Client: How does a binder grip a surface that mixes acidic side chains, exposed glycine backbone and hydrophobic patches? That is the problem at this site on a KNR4-like cell wall assembly/cell proliferation coordinating protein from Ruminococcus.

The target is: MEIFDRFEFAEPYRGEPIEDVGGVLLPEDYLAFMHEHDGGEGEVCGTYLVLFPLEDLKMVTDNYDAAELLPGCVIIGGDGGGELYGVDENGRYFNVPAMIDRKDITYLGDSFEAFIKNAAAMWEGDG

The starting minibinder, of 81 residues, is: MSVEEKLRKLEAVFEKYQSLARQIENYPPNAKGERFVEKYLRKAAKLDEEDRKKALDLMIKRIKAQIVNLQGSLARRAARQ

Structure prediction before any mutation:
Amino acid sequence: MEIFDRFEFAEPYRGEPIEDVGGVLLPEDYLAFMHEHDGGEGEVCGTYLVLFPLEDLKMVTDNYDAAELLPGCVIIGGDGGGELYGVDENGRYFNVPAMIDRKDITYLGDSFEAFIKNAAAMWEGDG
Amino acid sequence: MSVEEKLRKLEAVFEKYQSLARQIENYPPNAKGERFVEKYLRKAAKLDEEDRKKALDLMIKRIKAQIVNLQGSLARRAARQ
């Protein structure tokens, strides 16, 4: 409920249906959120969250060389600084630094809600 | 290009990133962006010259990717008005 209190939601997605990026299926709960709000950014659970518009996901994933460096993954957002968020081909959400090394992946759960809460928990541990 | 020239280029792209980030109200503190650059510069300093150059090129590329994303954020904010 209060999770997105200071988050600036984008408009609903109006484009062509999108189920995958480069053959990697996007999780249904993430797509449900993005259907109502095609991205956005702001504070969520005391952290800063950027969710990129669906039309930009392929470009963003390619810009970080993630199709090569993280096969089977799609970058969906970030913290506005040096951390990225993504999903893998098994529907798991994760964090990885923008200086991508597959060994630095931290899994953040297999639901959109868990992803948000675990991302916030990561930032508390950084303090 | 020398390590020194790549460092100057890195500084320039990072300054551009910070300038754009300041245009977004409540965007994350620059300290987090500075930690990212500082952390990887520290790691790069321990590499031999060839690997250090590659690390700096990668850092520049990553900051440019973040600039593109930030420009997207600015454009979307402008369209909402």

Consultant: It has to offset the cost of stripping water from polar groups while fitting the nonpolar ones, here mostly with its second and third helices. All structures and binding changes discussed are computational predictions, not observations.

Client: Does Y17F, in helix 1, give better affinity than the start?

Consultant: Yes, far better predicted affinity. Tyrosine hydrogen-bonds to the backbone of target G80, which phenylalanine only grazes. Binder P29 settles against target Y48 and G80, while binder Y27 and K32 lose contacts. Repacking may explain the gain. The working design now carries Y17F.

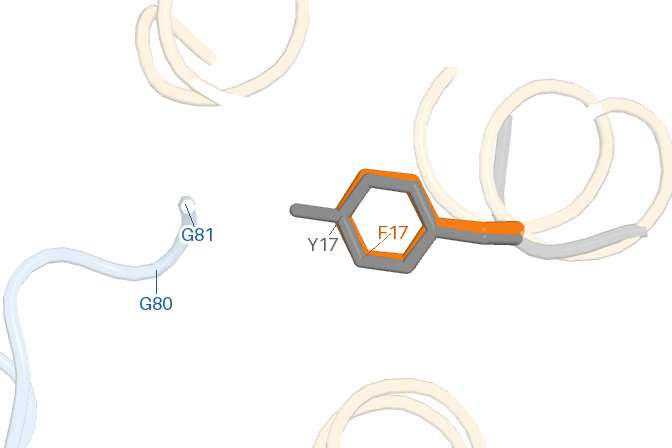
Y17F beside target G80 and G81, with the old side chain gray, the new one orange and target residues blue. Dashes in these pictures mark polar contacts in a single prediction; the text counts only contacts that most of the models share.

Client: How does K32E, in helix 2, change binding?

Consultant: It sharply erodes predicted binding. Lysine forms a salt bridge with target D79, whereas the glutamate variant has no reliable placement. Repulsion between carboxylates is a likely cause.

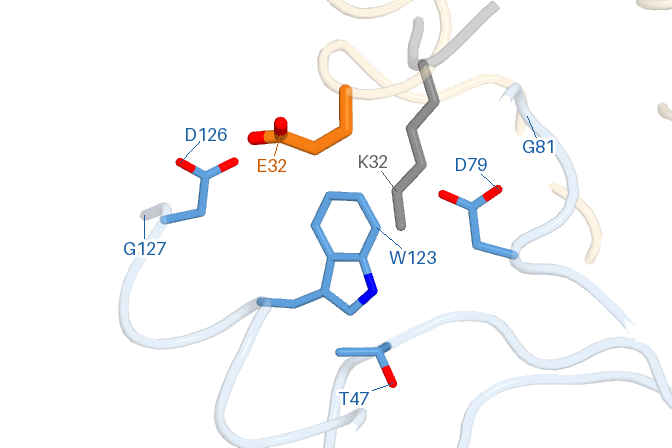
K32E with target D79, W123 and D126.

Client: What is the binding consequence of G33A, next door?

Consultant: Enhanced binding is predicted. Either residue only brushes target G81, and binder R77 loses a salt bridge to target E8, so contacts don't explain it. Alanine may steady the helix. G33A joins the working design.

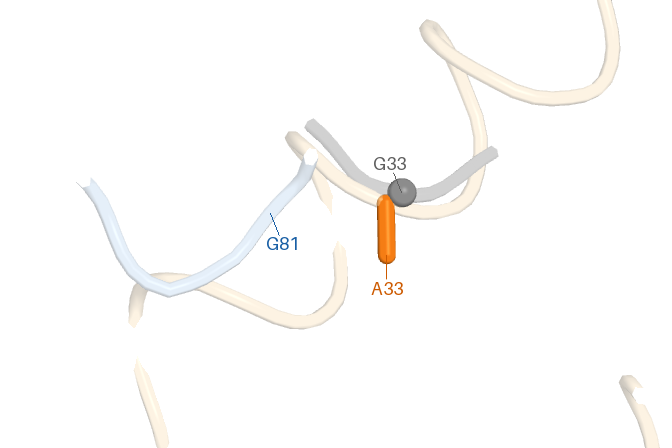
G33A beside target G81.

Client: Does L58R, in helix 3, make the binder stickier?

Consultant: No, it is modelled as much less sticky. Both side chains lie against target M99, but arginine brings charge to a nonpolar contact, probably at a cost. Among other changes, binder R76 loses its salt bridge to target D56.

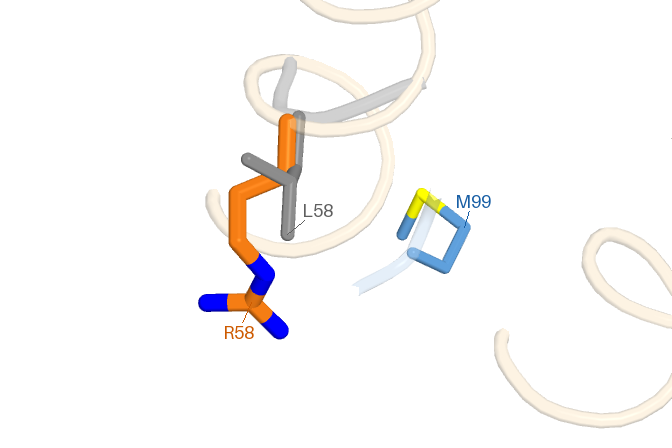
L58R beside target M99.

Client: Do Y27W and P29S, where a loop enters helix 2, improve affinity?

Consultant: No, computed affinity is poorer. Tryptophan keeps the contact with target Y48 and adds V50 and G80, but serine gives up proline's packing against target Y48 and G80. Helix 3 also loses polar contacts. Neither edit can be blamed alone.

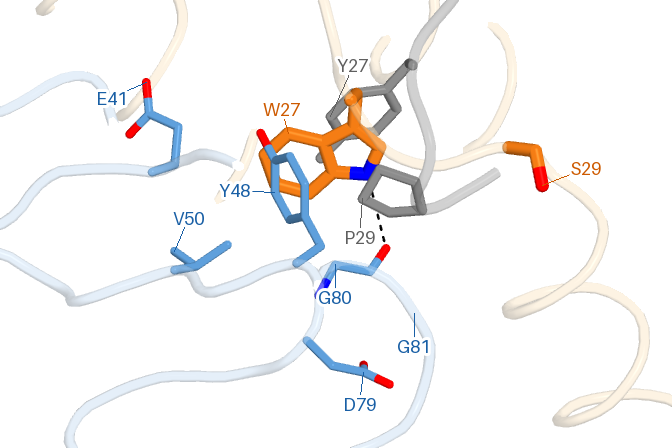
Y27W and P29S with target Y48, V50 and G80.

Client: What do M59S and R77K, both in helix 3, do to binding?

Consultant: They severely erode predicted binding, leaving the pose uncertain. In the working design, binder M59 touches target M99, while binder R77 pairs with target E41 and hydrogen-bonds to target Y48. Serine's smaller surface, lysine's shorter reach or both could be responsible.

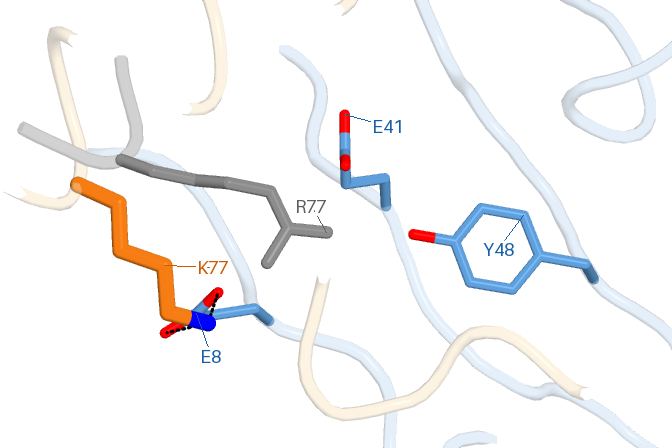
R77K with target E8, E41 and Y48.

Client: How would you summarise K61Q, in the same helix?

Consultant: Greatly reduced binding is expected. Lysine makes a salt bridge with target D65, which neutral glutamine cannot, and no dependable pose emerges. That charge pair appears important.

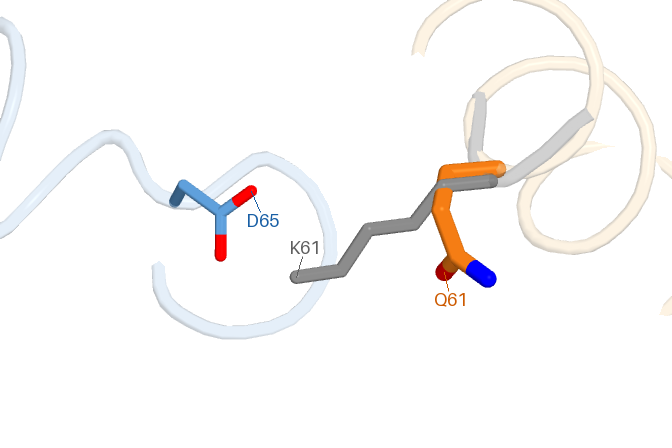
K61Q near target D65, with the variant laid onto the earlier design's pose.

Client: Is the binder stickier with R76M, near the end of helix 3?

Consultant: No, far less sticky in the prediction. Arginine bridges target E41 and D56 and rests on P53. The methionine variant cannot be placed with confidence, plausibly because it offers those acids no charge.

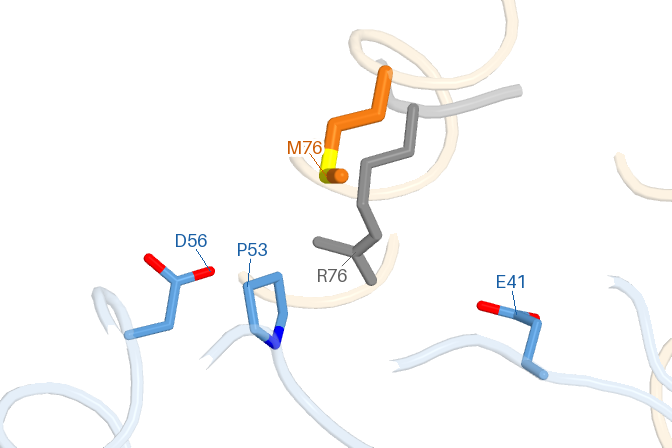
R76M near target E41, P53 and D56, overlaid on the earlier design's pose.

Client: Does F36D, in helix 2, give better affinity?

Consultant: No, much poorer predicted affinity. Phenylalanine covers target G82, A98 and M99. Aspartate instead sits near target E83, and the binder shifts. Lost packing and charge repulsion probably both contribute.

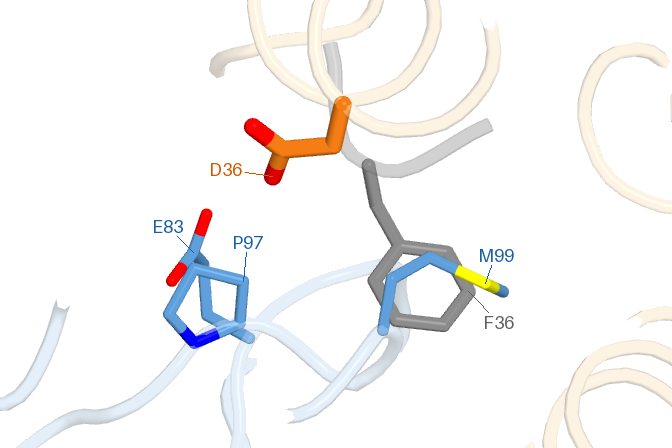
F36D with target E83, P97 and M99, the old binder laid onto the new pose.

Client: How does binding change when F17L accompanies F36D?

Consultant: Modelled binding falls far below the working design's. Leucine loses the faint touch on target G80, and aspartate again gives up the ring's packing, this time lying near target D79, another acid. F36D is so damaging alone that this says little about F17L.

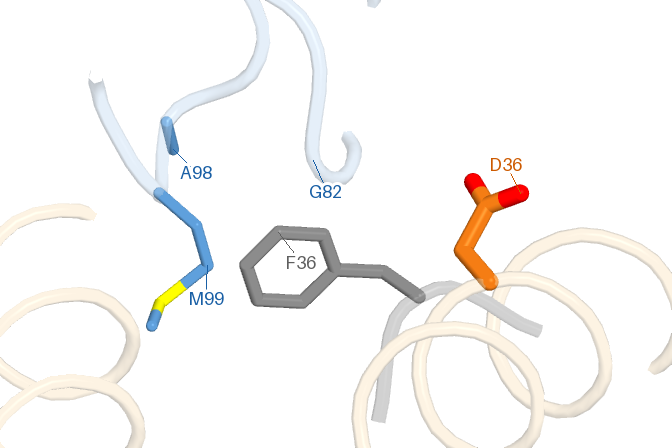
F36D with target G82, A98 and M99.

Client: What is the consequence of the opposite charge, F36R?

Consultant: Strongly reduced binding is predicted. Arginine gains a salt bridge with target E83 but leaves the G82, A98 and M99 patch. An ion pair apparently cannot replace that packing.

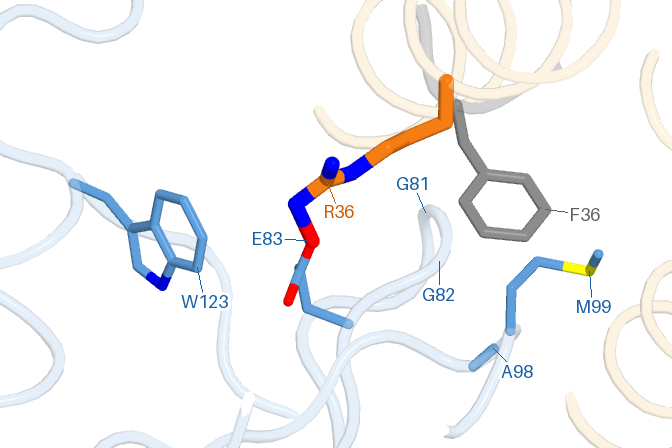
F36R with target G82, E83, A98 and M99.

Client: Does R62H, in helix 3, make it stickier?

Consultant: No, it is computed to be less sticky. Arginine hydrogen-bonds to the backbone of target Y64 and A98 and pairs with D65. Histidine still touches target Y64 and A98 and finds hydrogen bonds to Y64 and the G81 backbone, but the salt bridge goes and the pose moves. Reach and charge both seem useful.

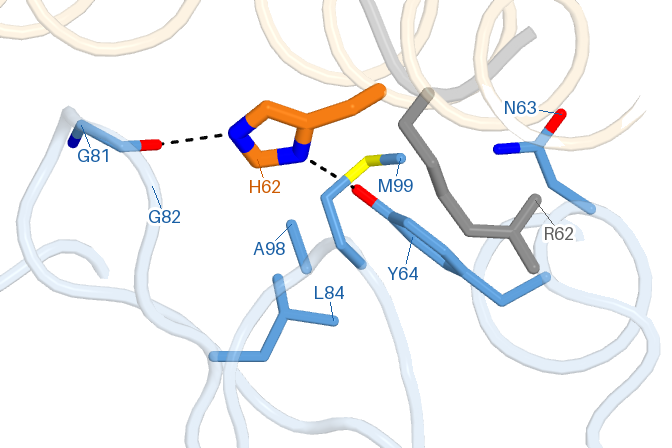
R62H with target Y64, G81 and A98.

Client: Is affinity better with R77I?

Consultant: No, predicted affinity is far poorer, with no trustworthy pose. Isoleucine can reproduce neither arginine's salt bridge to target E41 nor its hydrogen bond to target Y48, which likely explains the drop.

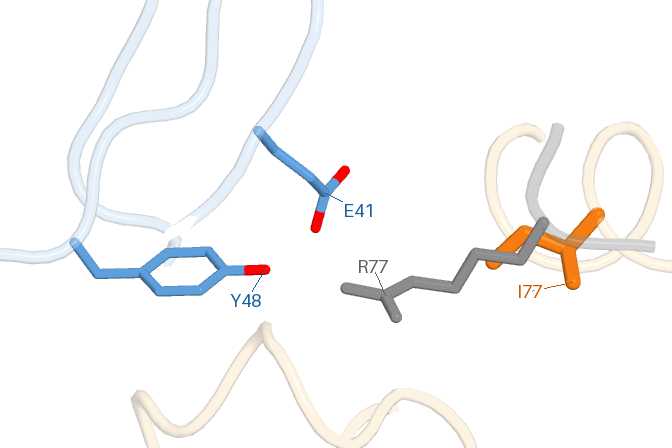
R77I near target E41 and Y48, superimposed on the earlier design's pose.

Client: How does R62I affect binding?

Consultant: It erodes modelled binding. Isoleucine nestles against target Y64, A98 and M99 but lacks arginine's backbone hydrogen bonds and salt bridge. Packing alone seems an incomplete substitute.

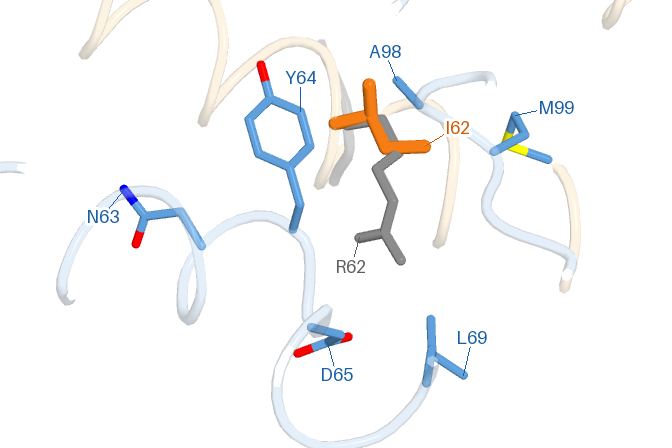
R62I with target Y64, D65, A98 and M99.

Client: What follows from combining P29N and F36L?

Consultant: Reduced binding is expected. Asparagine loses proline's contacts with target Y48 and G80, while leucine keeps only G82 of the target patch under phenylalanine. Either loss could matter.

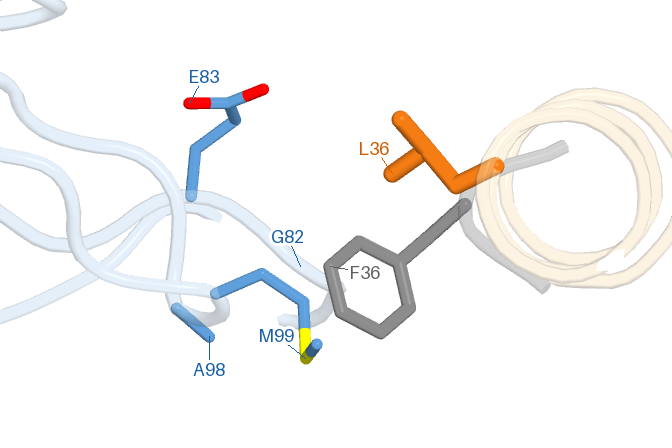
F36L with target G82, A98 and M99.

Client: Do N30L and K32R, in helix 2, make the binder stickier?

Consultant: Yes, it is predicted to be stickier. Arginine keeps lysine's salt bridge to target D79, adds one to D126 and leans on W123. Binder position 30 has no lasting target contact before or after, though leucine might favor the helix. The credit cannot be divided, and both edits enter the working design.

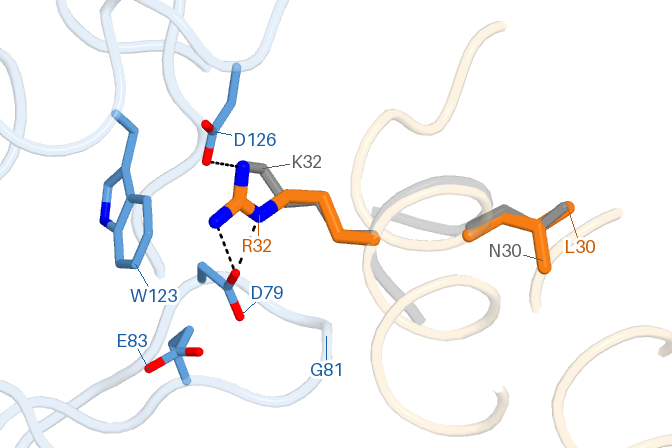
K32R and N30L with target D79, W123 and D126.

Client: Do F36H and K61R together improve affinity?

Consultant: No, computed affinity is about equal. Histidine touches target G82 but loses A98 and M99, while arginine preserves the salt bridge to target D65. Both edits may be tolerated, or one may offset the other. Neither is kept.

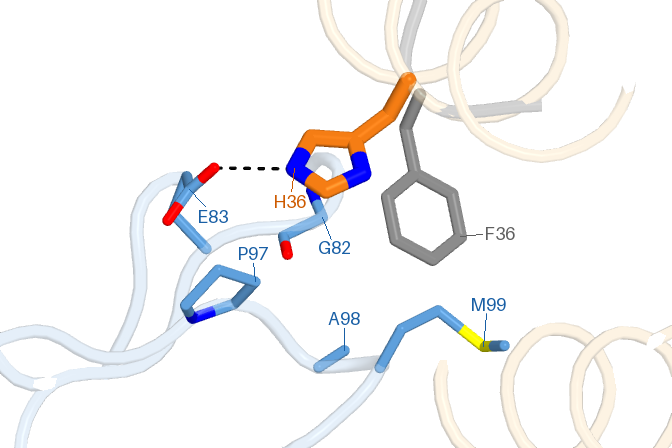
F36H with target G82, A98 and M99.

Client: How does R32L change binding?

Consultant: It leaves predicted binding about as it is. Leucine still touches target D79 but loses the salt bridges and the W123 contact, while binder P28 gains contact with target E43. Positive charge here therefore looks dispensable, at least alongside binder L30. The working design keeps R32.

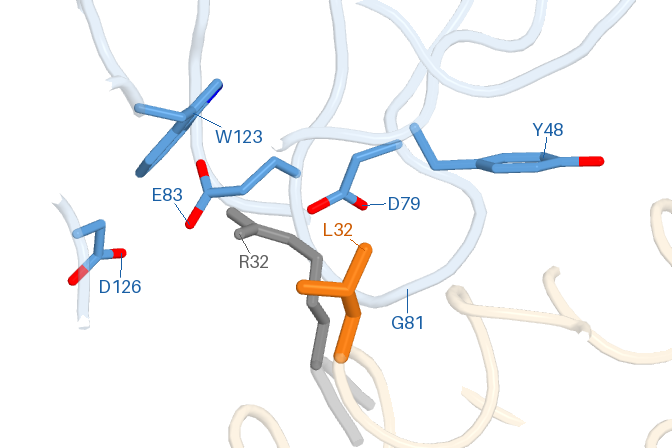
R32L with target D79, W123 and D126.

Client: Which design comes out best overall?

Consultant: The one carrying Y17F, N30L, K32R and G33A. It is predicted to bind far better than the start, with a confidently modelled interface.

Its sequence is: MSVEEKLRKLEAVFEKFQSLARQIENYPPLARAERFVEKYLRKAAKLDEEDRKKALDLMIKRIKAQIVNLQGSLARRAARQ

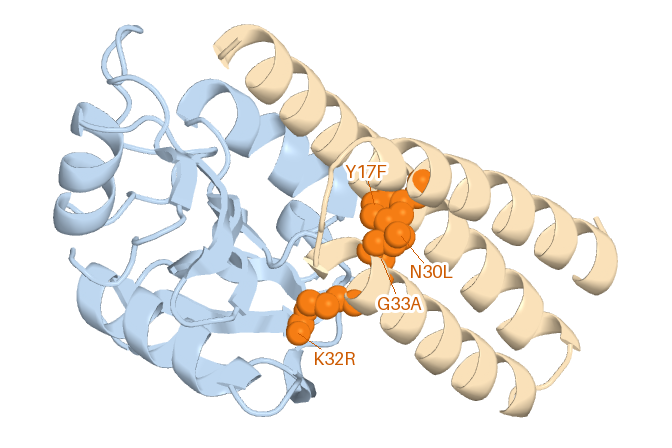
The whole final complex, with the target pale blue, the binder pale orange and side chains that differ from the start as orange spheres.

Client: So what does this target want from a binder?

Consultant: The predictions favor hydrophobic packing flanked by well-placed positive charges. Binder F36, Y40, L58 and M59 gather around target M99, and binder Y27, P28 and P29 cover target Y48. Along helix 3, long basic side chains meet the acids: binder K61 and R62 reach target D65, and binder R76 and R77 reach target E41. Binder R62 and Q66 also supply hydrogen bonds to the target's backbone. At the margins, phenylalanine at binder position 17 and alanine at 33 are favored despite little contact, as is L30 together with R32.

In the binder, the predictions argue against an acid at 32, although leucine is tolerated there, and against either charge at 36 or arginine at 58. They also disfavor the neutral replacements tried at 61, 62, 76 and 77. Positive charge is favored where it meets a target acid without displacing nonpolar packing.